Researcher: The target is a DUF6883 domain-containing protein from unclassified Stygiobacter, with this sequence: MRIPNSDSAFISKNKISDYLFSLSHPIGRHKASFFLKYGFDSSSVEFMIDQLKSLISDNDFVEKLENNFGTKYVITGFVNSPTGNEIELVTVWFVEKGEDMPYFVTAYPKRK

The starting binder is a nanobody, numbered sequentially along the chain: EVQLVESGGGLVQAGGSLRLSCVASGIDVELEELAWYRQPPGNERDWVATIDSVRIEYADSVKGRFTVSRDNAKNTLYLQMNSLEPEDTATYYCWDERGEIWGQGTLVTVSS

Backbone model:
Amino acid sequence: MRIPNSDSAFISKNKISDYLFSLSHPIGRHKASFFLKYGFDSSSVEFMIDQLKSLISDNDFVEKLENNFGTKYVITGFVNSPTGNEIELVTVWFVEKGEDMPYFVTAYPKRK
Amino acid sequence: EVQLVESGGGLVQAGGSLRLSCVASGIDVELEELAWYRQPPGNERDWVATIDSVRIEYADSVKGRFTVSRDNAKNTLYLQMNSLEPEDTATYYCWDERGEIWGQGTLVTVSS
């Protein structure tokens, strides 16, 4: 089953550029080294946004958790890197209670 | 309003153990990606561990010694710290990824 309203999903450009791809971010820097290794940087923010939108439209969610604050969706799938690699990501999305639009929370490499 | 409150810090001798708690309100710990960070005196905050519904990850420096867990009924995140070393001396913070919010921190001092 697909995440509802994937067409309207919101991905903050700042979340991608300043958190996911930045070694200087106090929280995100431990994730950023993986993405930078595959050639993602500030020039690939729009590319990553397009990849993440395709990921959620093309893959079923692997987990859905719902409570009074909203609904979390976990979706695993592949993105293409700027260096030509296909990498598998776990992506996390949230829909606030009473809202329809999912928004991007985070992503990380699937497992080891 | 999201609030995170850490507790359980204190003075402990090398080789000892402590369990830290992070009590949350305004979110359900079950839904969130939560993390522990630590800030050694005079240094930057460093990532310690992350937990969400699909994974638990640890920094190499604490792997095998620290265990993160949660109690959904108490809405609390825990960090069990074993085999403590003086290098583990730091203020420990919990972090909520979606809310982008820190707790106030709890000080751990490990004496030799």

Modeller: Every structure and binding outcome here is a prediction from a modelled interface, not a measurement.

Researcher: Is complex formation favoured or disfavoured by the binder swap D28L?

Modeller: Strongly disfavoured, the predictions say. Asp28 in CDR1 hydrogen-bonds to target Asn67 and rests against target Phe69. The mutant has no reliable placement, perhaps because leucine's side chain cannot make that bond. The starting design remains the incumbent.

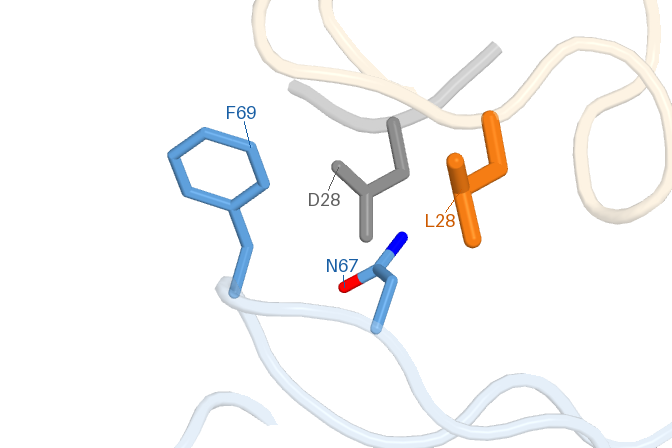
D28L beside target Asn67 and Phe69, with the old side chain gray, the new one orange and target residues blue. In every panel, a dashed line is a polar contact in that particular model; the text follows the consensus of the predictions, so the two can differ.

Researcher: Is R98A deleterious to binding?

Modeller: Yes, it is predicted to be severely deleterious. Arg98 in CDR3 lies against target Phe94, Tyr103 and Val105 and forms a salt bridge with target Glu96. Alanine has neither the reach nor the charge, which may be why no convincing complex emerges.

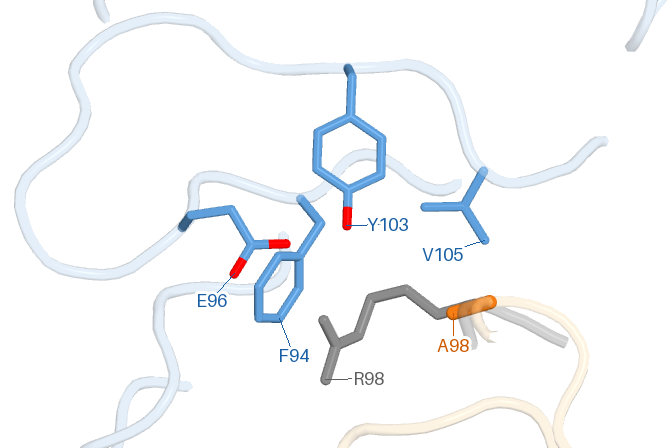
R98A laid onto the earlier design's pose, with target Phe94, Glu96, Tyr103 and Val105.

Researcher: Could you say whether S53N is a favourable change for binding?

Modeller: Yes, favourable as modelled, and it becomes the incumbent. Asn53 in CDR2 keeps serine's hydrogen bonds to target Glu63 and Lys72 and also reaches target Leu65. Binder Arg98 gains a hydrogen bond to target Tyr103. A slightly longer polar side chain seems to add packing without sacrificing bonds.

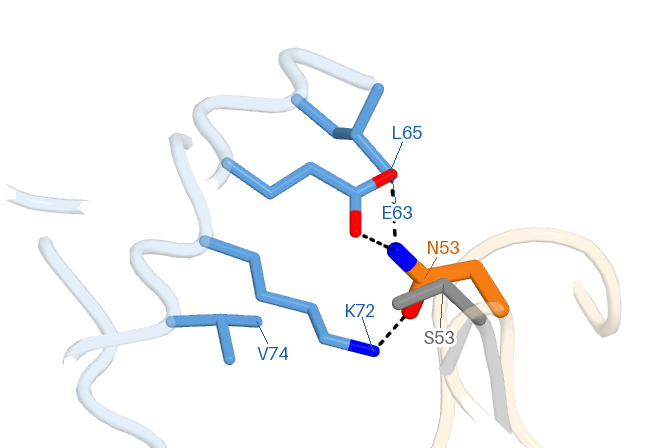
S53N with target Glu63, Leu65, Lys72 and Val74.

Researcher: Assess whether the E33Y mutant is likely to gain or lose affinity.

Modeller: It is expected to lose a great deal. Glu33 in CDR1 pairs with the charge of target Lys72 and contacts target Val92. Tyrosine is neutral and bulkier, and either difference could explain why the mutant cannot be placed with confidence.

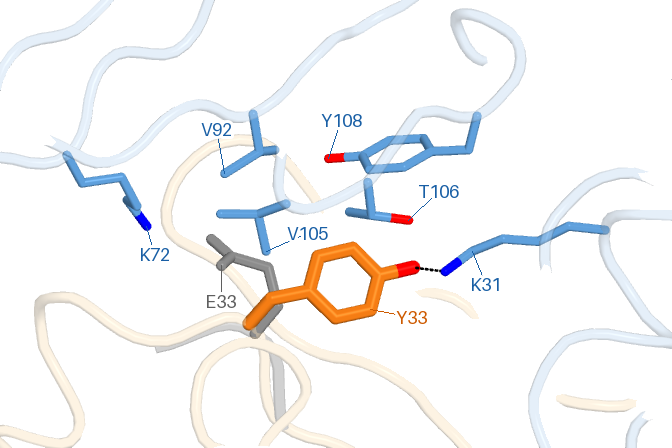
E33Y among target residues including Lys31, Lys72 and Val92.

Researcher: With Asn53 in the binder, would R98A bind any differently from the incumbent?

Modeller: Yes, far more weakly by prediction, with no dependable bound arrangement. Alanine gives up the same packing and salt bridge as before, and now the hydrogen bond to target Tyr103 too.

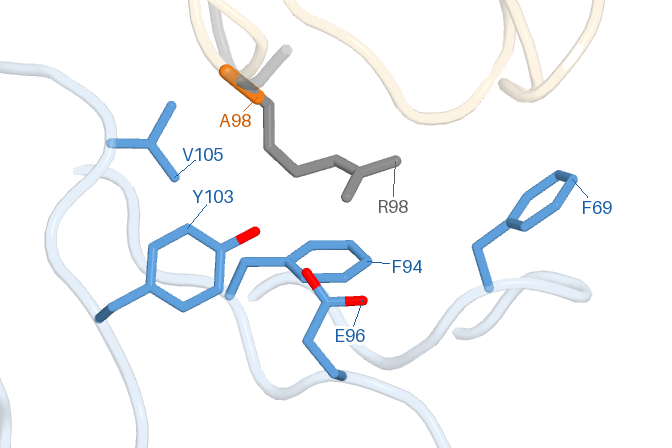
R98A laid onto the earlier design's pose, with target Phe69, Phe94, Glu96, Tyr103 and Val105.

Researcher: Give me a call on R98L: keep, cut, or indifferent?

Modeller: Cut; predicted binding worsens sharply, and the mutant's position is uncertain. Leucine could offer hydrophobic surface to target Phe94 and Val105, but cannot replace arginine's polar bonds to target Glu96 and Tyr103. Hydrophobicity alone appears insufficient.

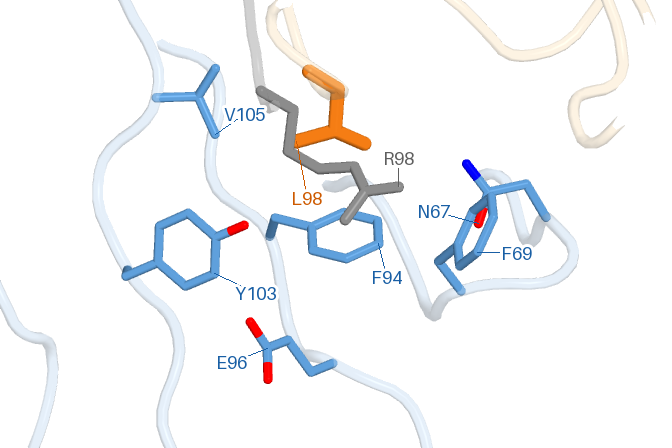
R98L among target residues including Phe94, Glu96, Tyr103 and Val105.

Researcher: Is complex formation favoured or disfavoured by E97N?

Modeller: Disfavoured, as computed. Glu97 in CDR3 makes a salt bridge with target Lys31 and hydrogen bonds to target Tyr19 and Thr106. Asparagine keeps target Tyr19 and bonds to target Lys15 and the backbone of target Val105, but loses the bridge. Other contacts shift, with binder Glu33 losing its bridge to target Lys72. The new hydrogen bonds apparently do not repay the lost charge pairs.

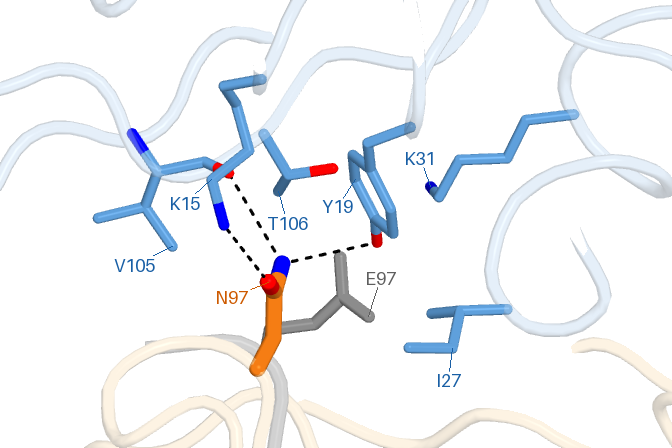
E97N with target Lys15, Tyr19, Ile27, Lys31, Val105 and Thr106.

Researcher: Is E57S deleterious to binding?

Modeller: Yes, highly deleterious in the prediction, which yields no trustworthy complex. Glu57 in CDR2 only grazes target Arg111. Serine may forfeit an electrostatic attraction, but so slight a contact does not explain so large a loss.

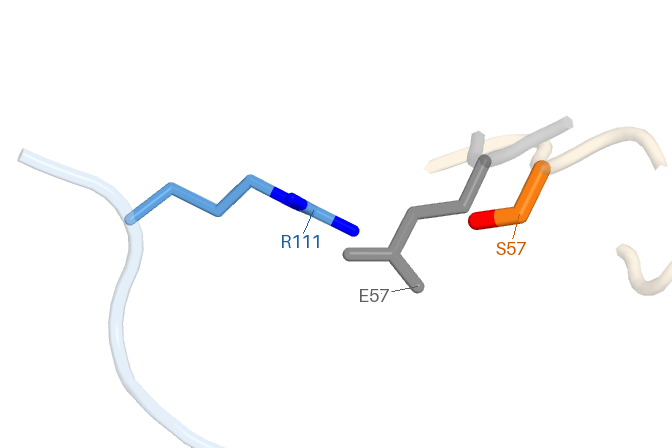
E57S beside target Arg111.

Researcher: Could you say whether V54R is a favourable change?

Modeller: Yes, it is predicted to be very favourable, and it joins S53N in the incumbent. Arg54 in CDR2 keeps valine's contact with target Val74 and adds a salt bridge to target Glu63, while binder Leu31 gains contact with target Phe94. Hydrogen bonds to target Lys72 and Tyr108 are lost elsewhere, but the new charge pair plausibly outweighs them.

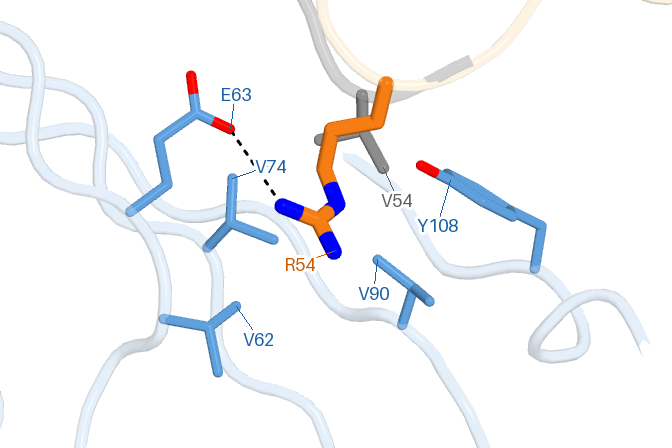
V54R with target Val62, Glu63, Val74, Val90 and Tyr108.

Researcher: Assess whether the L31I mutant is likely to gain or lose affinity.

Modeller: It is expected to lose heavily. In CDR1, isoleucine touches target Leu65, Asn67 and Phe94 just as leucine does, so local contacts do not explain it. Binder Asn53 regains its bond to target Lys72, but binder Glu97 loses its bonds to target Lys15 and Lys31. Branching nearer the backbone may shift the fit.

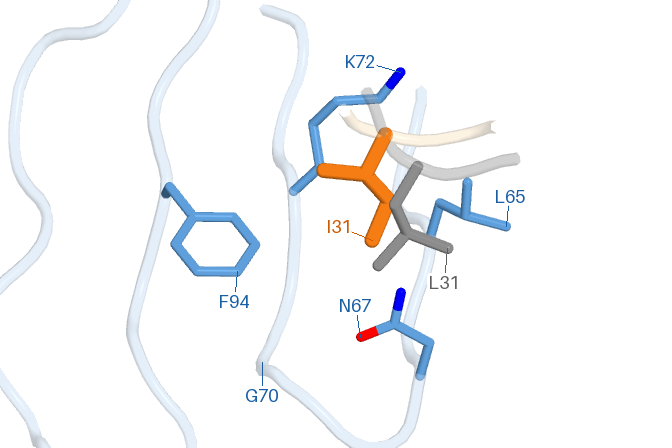
L31I with target Leu65, Asn67, Gly70, Lys72 and Phe94.

Researcher: Would R98W bind any differently from the incumbent?

Modeller: Yes, much more weakly as modelled, and without a credible placement. Tryptophan might seem suited to target Phe94 and Tyr103, but its rigid, neutral ring cannot form arginine's salt bridge with target Glu96. That missing charge is a plausible cause, shared with alanine and leucine.

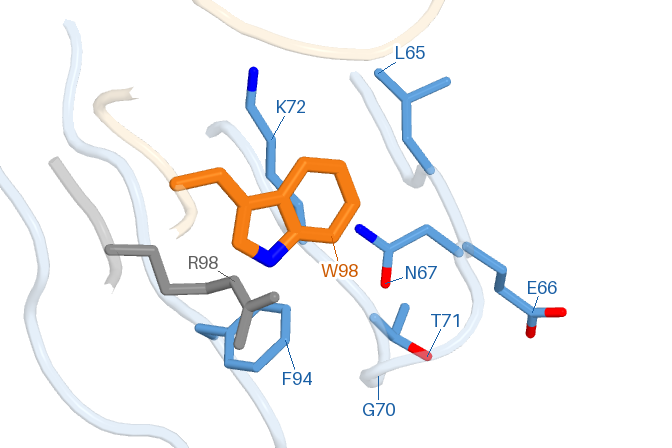
R98W among target residues including Leu65, Asn67, Lys72 and Phe94.

Researcher: Give me a call on E97D: keep, cut, or indifferent?

Modeller: Cut; computed binding falls steeply, and no reliable pose emerges. Binder Glu97 now bridges to target Lys31 and makes a backbone hydrogen bond with target Lys15. Aspartate retains the charge but, like asparagine, is a carbon shorter, which suggests that reach matters and charge alone is not enough.

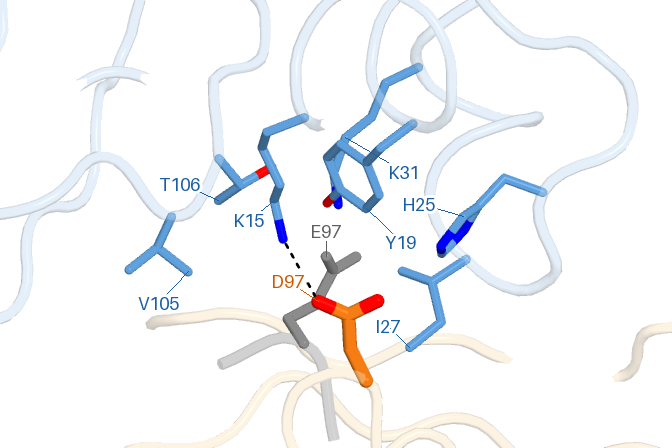
E97D among target residues including Lys15, Tyr19 and Lys31.

Researcher: With Arg54 in the binder, is complex formation favoured or disfavoured by R98A?

Modeller: Strongly disfavoured in the prediction, with the binding geometry again unresolved. The added bridge to target Glu63 apparently cannot compensate for stripping the contacts around target Phe94, Glu96 and Tyr103.

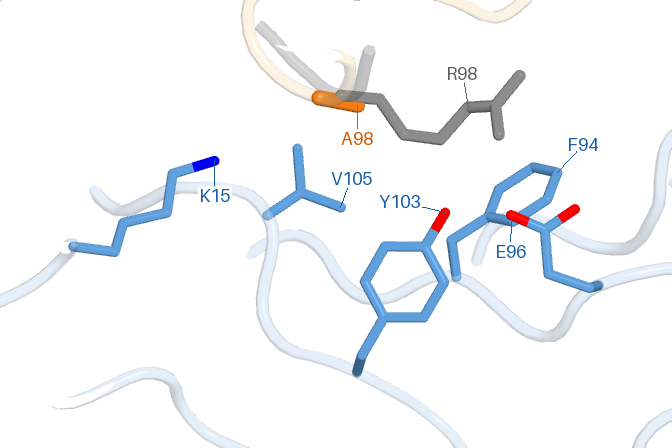
R98A laid onto the earlier design's pose, with target Lys15, Phe94, Glu96, Tyr103 and Val105.

Researcher: Is E30R deleterious to binding?

Modeller: No; it is predicted to be advantageous, and it enters the incumbent. Glu30 in CDR1 only brushes target Leu65, and arginine only brushes target Leu65 and Lys72. Elsewhere, binder Glu44 gains contact with target Arg29 and binder Glu57 bridges to target Arg111, while binder Tyr37 loses its hydrogen bond to the backbone of target Ile27. The benefit may be indirect, since local contacts do not account for it.

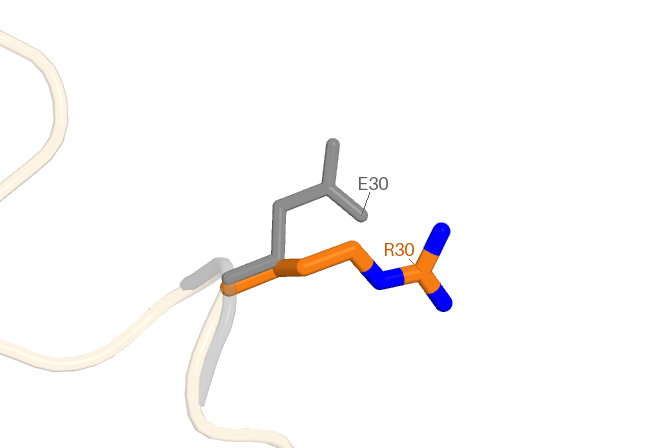
E30R, with no target residue near enough to be drawn.

Researcher: Could you say whether N53Y is a favourable change?

Modeller: No, it is computed to be very unfavourable. Tyrosine keeps the hydrogen bond to target Glu63 and adds packing against that residue and target Val74. Some bonds form elsewhere, but binder Glu44, Trp95 and Glu97 lose contacts with target Arg29, Tyr19 and Lys15, respectively. The large ring may fit only by displacing the rest of the interface.

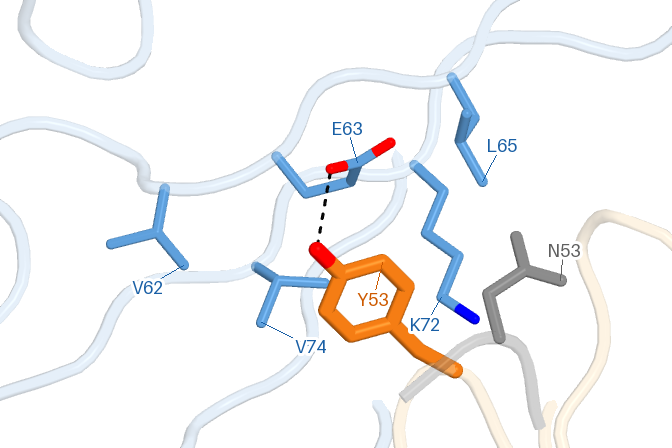
N53Y with target Val62, Glu63, Leu65, Lys72 and Val74.

Researcher: Assess whether the R55V mutant is likely to gain or lose affinity.

Modeller: A large loss is predicted. Arg55 in CDR2 lies against target Tyr108, whereas valine scarcely reaches target Tyr108 or Arg111. Hydrogen bonds appear elsewhere, but binder Glu44, Arg54 and Trp95 lose packing against target Arg29, Val74 and Tyr19, respectively. Valine is probably too short to cover the aromatic ring.

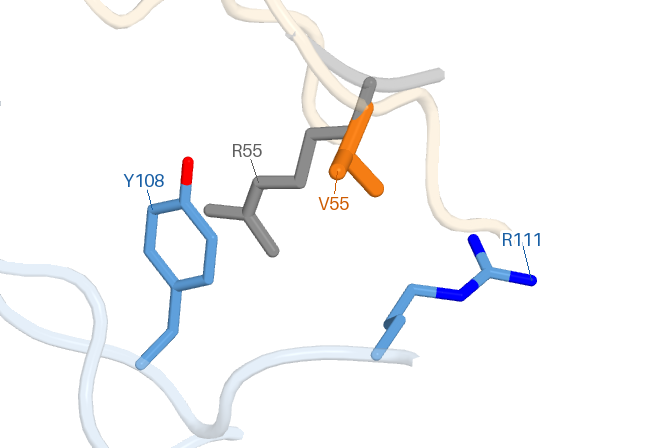
R55V with target Tyr108 and Arg111.

Researcher: Which design comes out best overall?

Modeller: The one carrying S53N, V54R and E30R. It has a confidently modelled interface and is predicted to bind far better than the start: EVQLVESGGGLVQAGGSLRLSCVASGIDVRLEELAWYRQPPGNERDWVATIDNRRIEYADSVKGRFTVSRDNAKNTLYLQMNSLEPEDTATYYCWDERGEIWGQGTLVTVSS

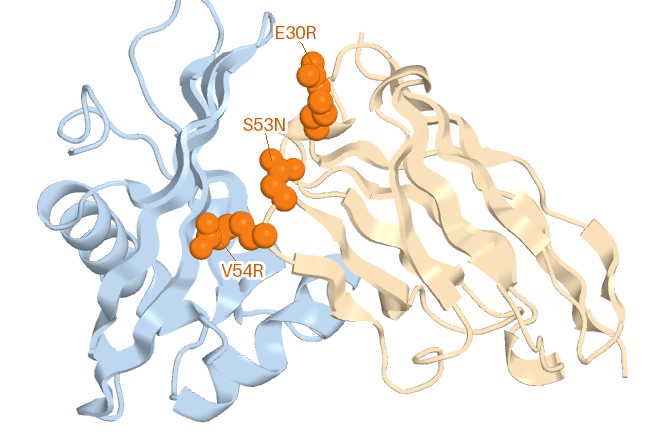
The whole final complex, with the target pale blue, the binder pale orange and the side chains changed by E30R, S53N and V54R as orange spheres.

Researcher: What does this target want from a binder?

Modeller: The predictions favour long charged side chains that combine packing with charge pairing. In CDR3, that means Arg98 across target Phe94, Tyr103 and Val105 and paired with target Glu96, plus Glu97 reaching target Lys31.

In CDR2, they favour a modest polar Asn53 and a positive Arg54 at target Glu63, Arg55 against target Tyr108, and Glu57 near target Arg111. In CDR1, they favour Asp28 at target Asn67, Leu31 against target Leu65 and Phe94, Glu33 at target Lys72 and, for unclear reasons, Arg30. Binder framework residues also meet target Ile27, Arg29 and His30, though no swap tests them.

They argue against shortening or neutralising those charged contacts, putting aromatic bulk at binder positions 33, 53 or 98, and replacing binder Leu31 with isoleucine. A swap that keeps or adds local contacts can still lower predicted binding, so judge it across the whole interface.